Interviewer: What is the target, and where is the site?

Designer: It is the DNA sulfur modification protein DndE from Candidatus Thiosymbion oneisti. The site spans helices, loops and the C-terminal tail. All structures and outcomes here are computed predictions, not assay measurements.

Interviewer: The target sequence is: MKPPVDHIRISSKGKETLIKLKKRTGIAHWNQLCRLALCRSLHLATKPTLPGPLDTAIEIDWKTFAGQYDSIFSALLLIRASRDGVRVDSPEELTSYVRAHLERGISTLNSIKALGDVVVQQVRI

The starting binder, a nanobody, is: QVQLQESGGGLVQAGGSLRLSCAASGSTSGILLMTWYRQAPGKQREWVATMLNSGTPYYASSVEGRFTLSRDNAKNTVYLQMNSLKPEDTAVYYCNLMTILSLYWGQGTQVTVSS

Predicted complex (target, then binder):
Amino acid sequence: MKPPVDHIRISSKGKETLIKLKKRTGIAHWNQLCRLALCRSLHLATKPTLPGPLDTAIEIDWKTFAGQYDSIFSALLLIRASRDGVRVDSPEELTSYVRAHLERGISTLNSIKALGDVVVQQVRI
Amino acid sequence: QVQLQESGGGLVQAGGSLRLSCAASGSTSGILLMTWYRQAPGKQREWVATMLNSGTPYYASSVEGRFTLSRDNAKNTVYLQMNSLKPEDTAVYYCNLMTILSLYWGQGTQVTVSS
Repeated sequence: MKPPVDHIRISSKGKETLIKLKKRTGIAHWNQLCRLALCRSLHLATKPTLPGPLDTAIEIDWKTFAGQYDSIFSALLLIRASRDGVRVDSPEELTSYVRAHLERGISTLNSIKALGDVVVQQVRI
Repeated sequence: QVQLQESGGGLVQAGGSLRLSCAASGSTSGILLMTWYRQAPGKQREWVATMLNSGTPYYASSVEGRFTLSRDNAKNTVYLQMNSLKPEDTAVYYCNLMTILSLYWGQGTQVTVSS
């Protein structure tokens, strides 16, 4: 499966949230937190939108972000982009779309106060 | 550590149905998603379907409309209901669990669809 983007990019506001989450949970790596954020956003039925012009404070290449999960995340993002009416043959639209998912997913992580909150929310399987 | 146990495979006629189960046991931290893959002889492993921890399902185009994911949280089990089976669905089906930290595989269950 071809990756939807070459890099993922996180704003300064997103980075601030991830720093707090690292402290609260002890999770050490940006890629792990970004994977959690993506999954939280893919749960939501609505199309994500960017809140406005964004800077980039964290940039991670796709291979590092996805690791062993490359094919799964590529498939989920492309299927969801198609359902949301995003042109999957447009790199510009895909880049904005993936970025919107990550920023939205990160914003949902503000409710997590400790590692126990992550474990409890995910124990259902 | 997480242990995954697939079941429900077997031999079925074309047009028939099977339900696969993937039961998870052990302690988990940060479950993100559970995925079904399949691998036919001489072919590469193919993604089939994924359920996010929230319950949201995603399907490969080759199975959408025919296969359905569901789960029983009390049993820590995800099911793959496979309807309208075709000979090209013949494969070993593998369950995979992705957590924030690690990726776990089941042993696989054989599905054989005869014409």

In the binder's CDR1, leucine 32 goes to glycine and leucine 33 to methionine. Both leucines touch target Cys39, and Leu32 also meets Leu36. True or false: this favors binding.

Designer: False; it is predicted to disfavor binding, so the start remains the incumbent, our best so far. Met33 touches target Cys39 and Leu76, but Gly32 has no steady partner. Losing that hydrophobic side chain may be the cost.

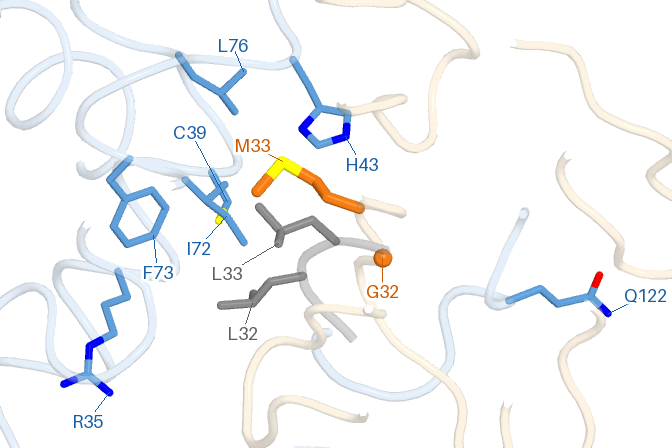
Leucine 32 to glycine and leucine 33 to methionine near target Cys39 and Leu76, with old side chains gray, new ones orange and target residues blue. Here and below, any dashes link polar atoms that lie close in one sampled model; the text follows the consensus of the predictions, so the two can differ.

Interviewer: Binder Ile31 grazes target Gln122, and Asn53 in CDR2 rests against it. Is isoleucine 31 to valine with asparagine 53 to valine harmful or helpful?

Designer: Helpful, by prediction, and this variant becomes the incumbent. Val31 makes no steady contact, while Val53 meets target His43 and Val120 and hydrogen-bonds to His43 through its backbone. That nonpolar packing plausibly helps, though neither edit is isolated.

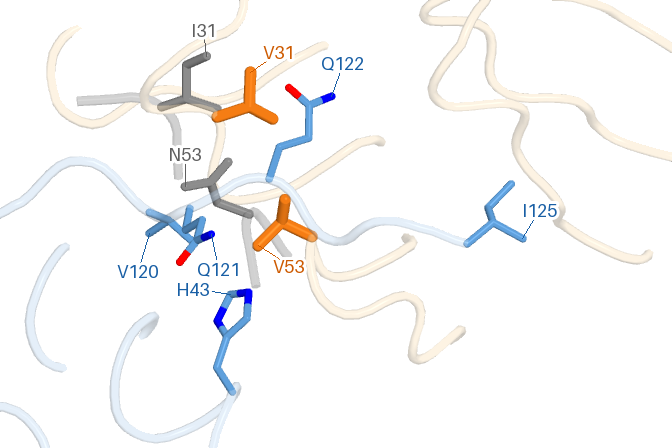
Isoleucine 31 to valine and asparagine 53 to valine near target His43, Val120 and Gln122.

Interviewer: Binder Ser54 only brushes target His43 and Val123. Would serine 54 to valine change binding?

Designer: Yes, predicted binding is much weaker. Val54 leans on His43, while contacts with target Arg83 and Val118 are lost elsewhere. Branching so near the backbone may suit this CDR2 position poorly.

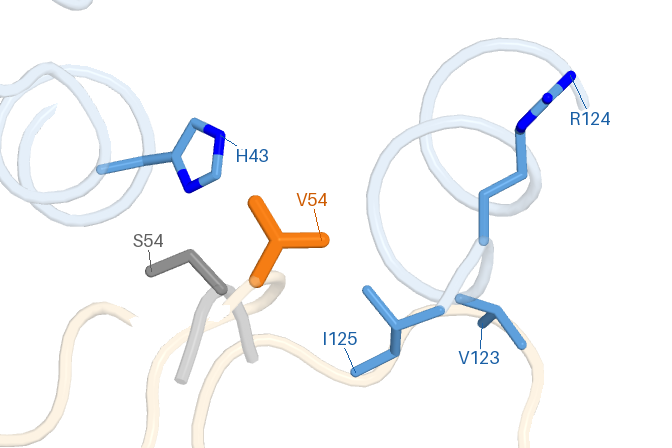
Serine 54 to valine near target His43 and Val123.

Interviewer: Binder Tyr58 lies across target Leu76, Ile79, Arg80 and Arg83; Leu103 in CDR3 meets target Gln68 and Tyr69. True or false: tyrosine 58 to asparagine with leucine 103 to phenylalanine favors binding.

Designer: False; modelled binding weakens. Phe103 keeps both partners, but Asn58 retains only Leu76, probably being too small to cover that helix.

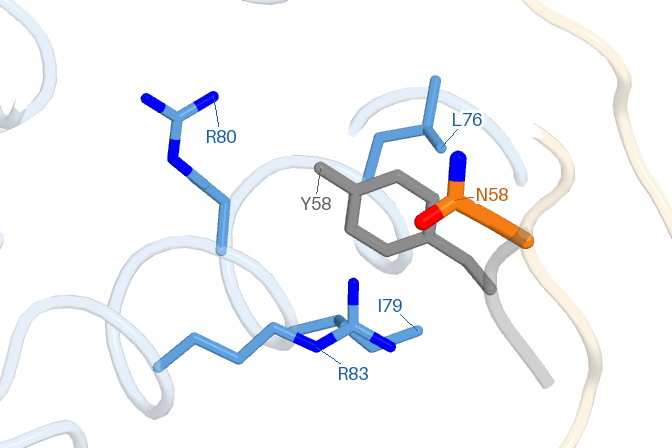
Tyrosine 58 to asparagine near target Leu76, Ile79 and Arg83.

Interviewer: Binder Leu33 now touches target Cys39 and Leu76. Does leucine 33 to glutamine harm or help?

Designer: It does great predicted harm, and the binder cannot be placed reliably. A polar amide probably fits badly between these nonpolar partners.

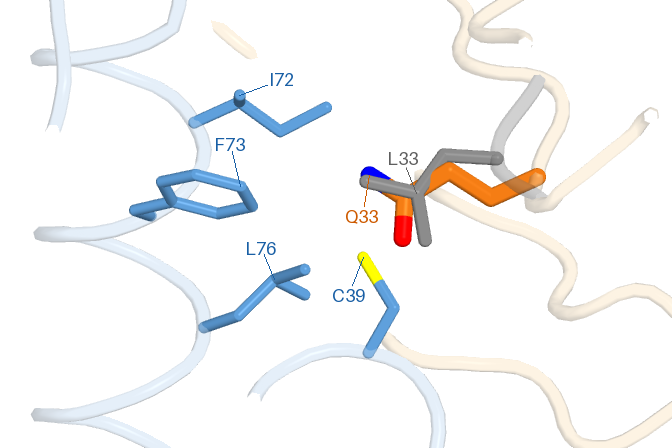
Leucine 33 to glutamine near target Cys39 and Leu76.

Interviewer: Binder Ser54 skims target His43 and Val123, and binder Tyr59 skims target Ile79. Would serine 54 to tyrosine with tyrosine 59 to phenylalanine bind differently?

Designer: Yes, more weakly in the prediction. Tyr54 rests on His43, Phe59 remains marginal, and binder Thr35 loses target Ile72. Added bulk at 54 may shift the binder.

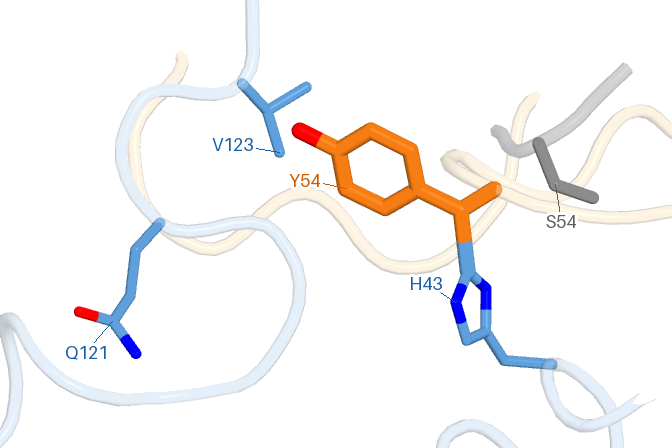
Serine 54 to tyrosine near target His43 and Val123.

Interviewer: Take tyrosine 58 to glutamine, replacing the ring over target Leu76, Ile79, Arg80 and Arg83. True or false: binding benefits.

Designer: False; predicted binding suffers badly, with no trustworthy arrangement of the complex. As with asparagine, an amide seems a poor substitute for the broad aromatic face.

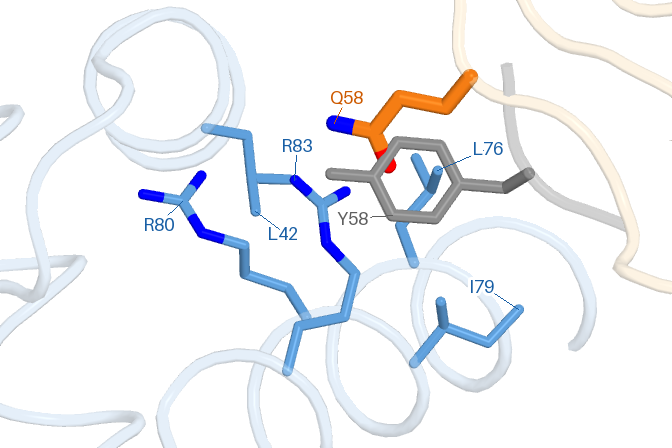
Tyrosine 58 to glutamine near target Leu76, Ile79 and Arg80.

Interviewer: Binder Val53 contacts target His43 and Val120; Met98 in CDR3 contacts target Cys39, Tyr69 and Phe73. Is valine 53 to methionine with methionine 98 to tryptophan harmful or helpful?

Designer: Very harmful, as computed. Met53 has no lasting contact, and Trp98 keeps only Tyr69. Either may be too large, and a salt bridge from binder Glu64 to target Arg83 does not compensate.

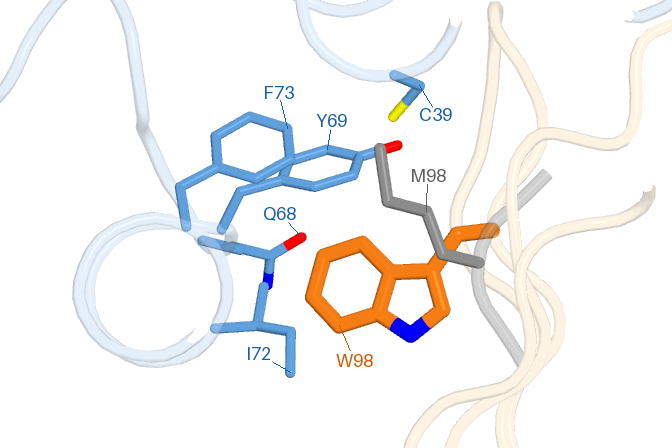
Methionine 98 to tryptophan near target Cys39, Tyr69 and Phe73.

Interviewer: Ser29 in CDR1 hardly reaches target Val119. Would serine 29 to phenylalanine make a difference?

Designer: Yes, predicted binding is stronger, making this the incumbent. Phe29 settles against target Leu115, Gly116 and Val119, probably burying a nonpolar patch that serine leaves open.

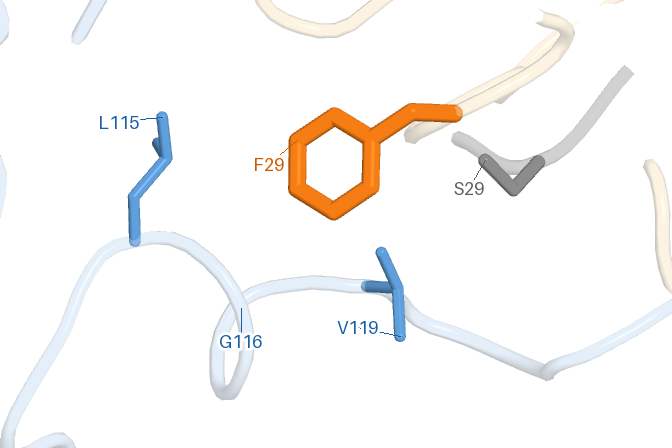
Serine 29 to phenylalanine near target Leu115, Gly116 and Val119.

Interviewer: Now methionine 98 to tryptophan comes alone, where methionine touches target Cys39, Tyr69 and Phe73. True or false: it favors binding.

Designer: False; it is expected to disfavor binding strongly. Yet Trp98 keeps those partners, adds target Arg35 and hydrogen-bonds to Tyr69, while binder Ile100 loses target Val119. The contacts don't explain such a drop; perhaps the rigid ring strains the fit.

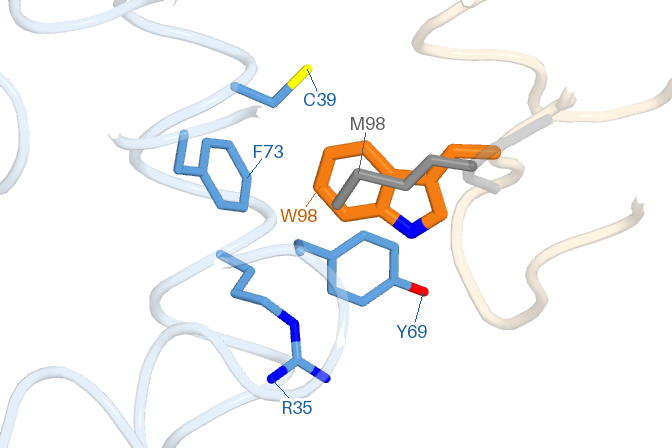
Methionine 98 to tryptophan near target Arg35, Tyr69 and Phe73.

Interviewer: Binder Leu52 touches target His43, and binder Ile100 touches target Val118 and Val119. Does leucine 52 to isoleucine with isoleucine 100 to valine hurt or help?

Designer: It hurts the modelled complex. Ile52 adds target Leu42 and Leu76, and Val100 trades Val119 for target Ile27. However, binder Val53 and Met98 lose packing against target His43 and Cys39 respectively, suggesting the new shapes disturb their neighbors.

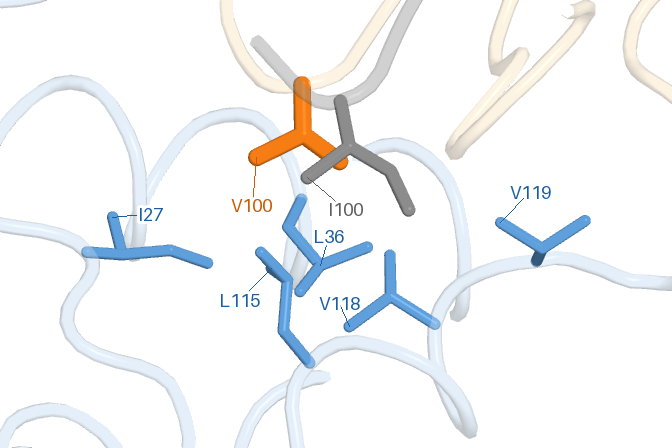
Isoleucine 100 to valine near target Ile27, Val118 and Val119.

Interviewer: Binder Leu32 sits on target Leu36 and Cys39, while binder Ser54 grazes target His43. Would leucine 32 to phenylalanine with serine 54 to asparagine alter binding?

Designer: Yes, it is predicted to bind more strongly and becomes the incumbent. Phe32 keeps its partners, adds target His43, Val118 and Val120, and hydrogen-bonds to His43 through its backbone. Asn54 touches His43 and bonds to that residue's backbone. The ring probably bridges helix and tail while the amide secures the helix, but their contributions cannot be separated.

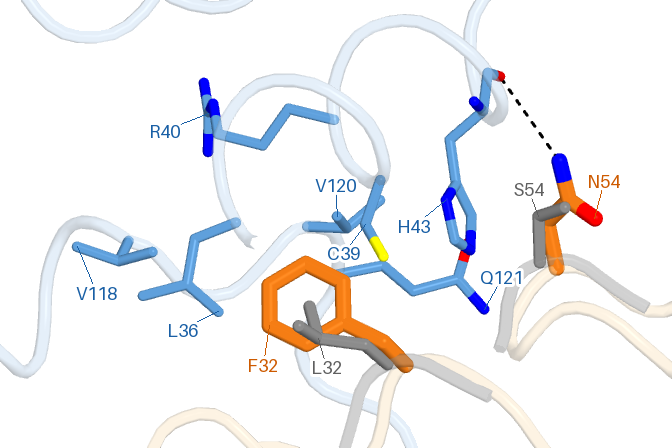
Leucine 32 to phenylalanine and serine 54 to asparagine near target His43, Val118 and Val120.

Interviewer: Binder Phe32 has those contacts, and binder Val53 now meets target His43, Gln121 and Val123. True or false: phenylalanine 32 to leucine with valine 53 to asparagine favors binding.

Designer: False; computed binding weakens. Leu32 reaches only target Leu36 and Cys39. Asn53 keeps His43 but exchanges its other partners for target Gln122, with a hydrogen bond. Reduced nonpolar coverage of the tail is a likely cause.

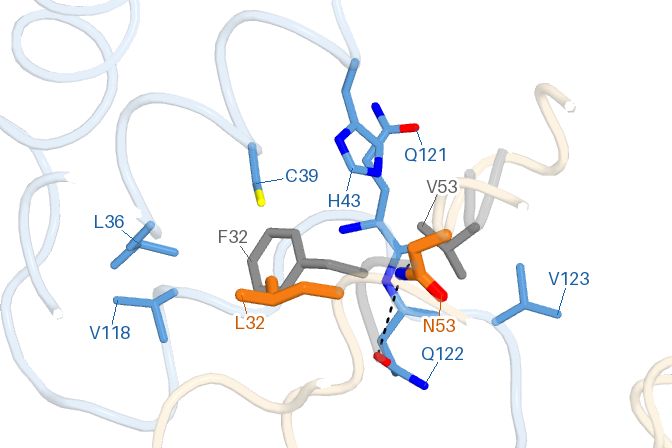
Phenylalanine 32 to leucine and valine 53 to asparagine near target Cys39, His43 and Gln122.

Interviewer: Binder Leu33 rests on target Leu76, and binder Val53 on target His43, Gln121 and Val123. Is leucine 33 to threonine with valine 53 to alanine harmful or helpful?

Designer: Harmful, by prediction. Thr33 has no stable contact, and Ala53 retains only its backbone bond to His43. Both side chains seem too short to fill their spaces.

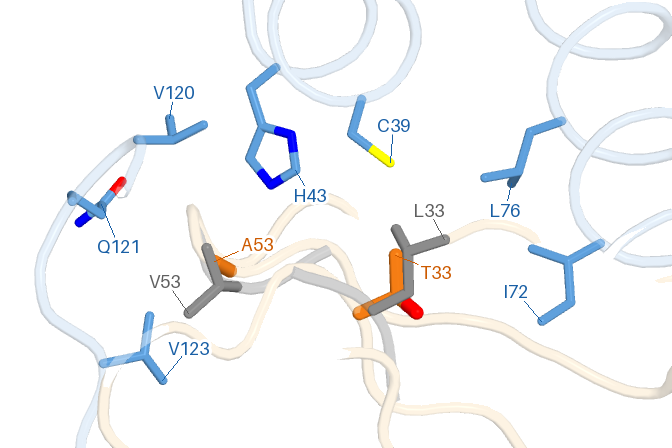
Leucine 33 to threonine and valine 53 to alanine near target His43 and Leu76.

Interviewer: Binder Val31 now touches target Ile125. Would valine 31 to isoleucine bind any differently?

Designer: No, essentially no differently as modelled, so the incumbent stays. Ile31 also touches Ile125, and the extra carbon apparently adds little.

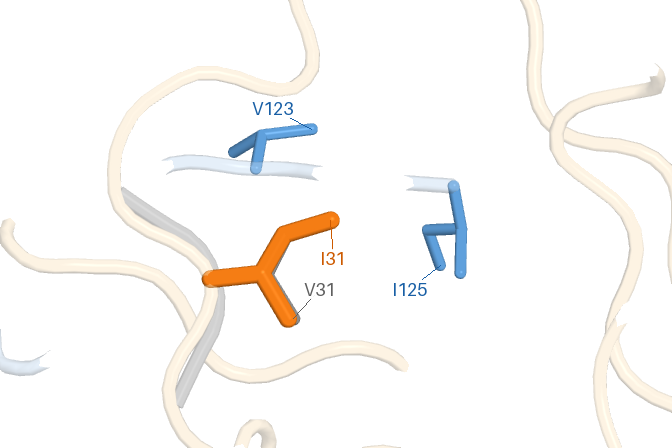
Valine 31 to isoleucine near target Val123 and Ile125.

Interviewer: Binder Phe29 covers target Gly116 and Val119, and binder Leu103 meets target Gln68 and Tyr69. True or false: phenylalanine 29 to isoleucine with leucine 103 to tyrosine favors binding.

Designer: False; predicted binding falls sharply. Tyr103 keeps its partners and hydrogen-bonds to Gln68, but Ile29 only brushes the target. Binder Phe32 also loses target Val118 and its bond to target His43. The ring at 29 may steady CDR1, though the paired edit leaves that uncertain.

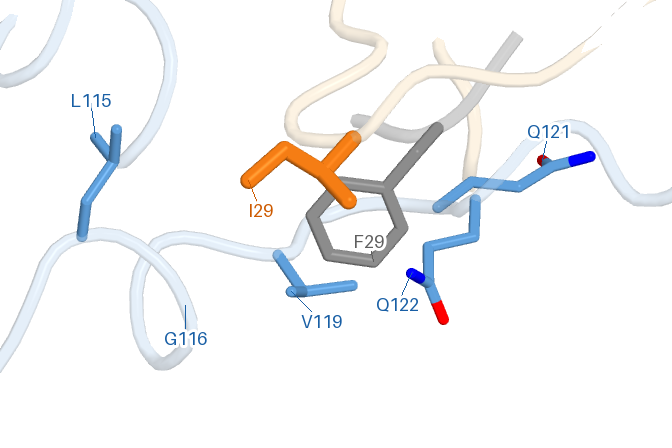
Phenylalanine 29 to isoleucine near target Leu115, Gly116 and Val119.

Interviewer: Which design is best overall?

Designer: The one carrying serine 29 to phenylalanine, isoleucine 31 to valine, leucine 32 to phenylalanine, asparagine 53 to valine and serine 54 to asparagine. It is predicted to bind far better than the start, with a confidently modelled interface.

Its sequence is: QVQLQESGGGLVQAGGSLRLSCAASGSTFGVFLMTWYRQAPGKQREWVATMLVNGTPYYASSVEGRFTLSRDNAKNTVYLQMNSLKPEDTAVYYCNLMTILSLYWGQGTQVTVSS

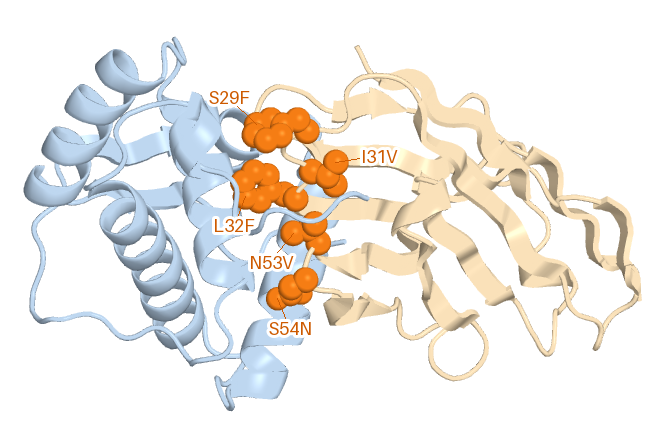
The whole final complex, target pale blue and binder pale orange, with side chains that differ from the start as orange spheres.

Interviewer: What does this target want from a binder?

Designer: The predictions favor well-fitted hydrophobic coverage. That means aromatic rings at binder position 29 against target Val119, at 32 between target Cys39 and the tail, and at 58 along the target helix from Leu76 to Arg83. They favor binder Leu33 against target Leu76, and flexible binder Met98 beside target Tyr69 and Phe73. Around target His43, they prefer valine at binder 53 and asparagine at 54, although these, like Phe32, are supported only by paired edits. Binder position 31 accepts valine or isoleucine.

They argue against glutamine at binder 33 or 58, valine at 54 and tryptophan at 98, and, less directly, against shrinking 29, 32 or 53. Extra contacts alone do not ensure better predicted binding.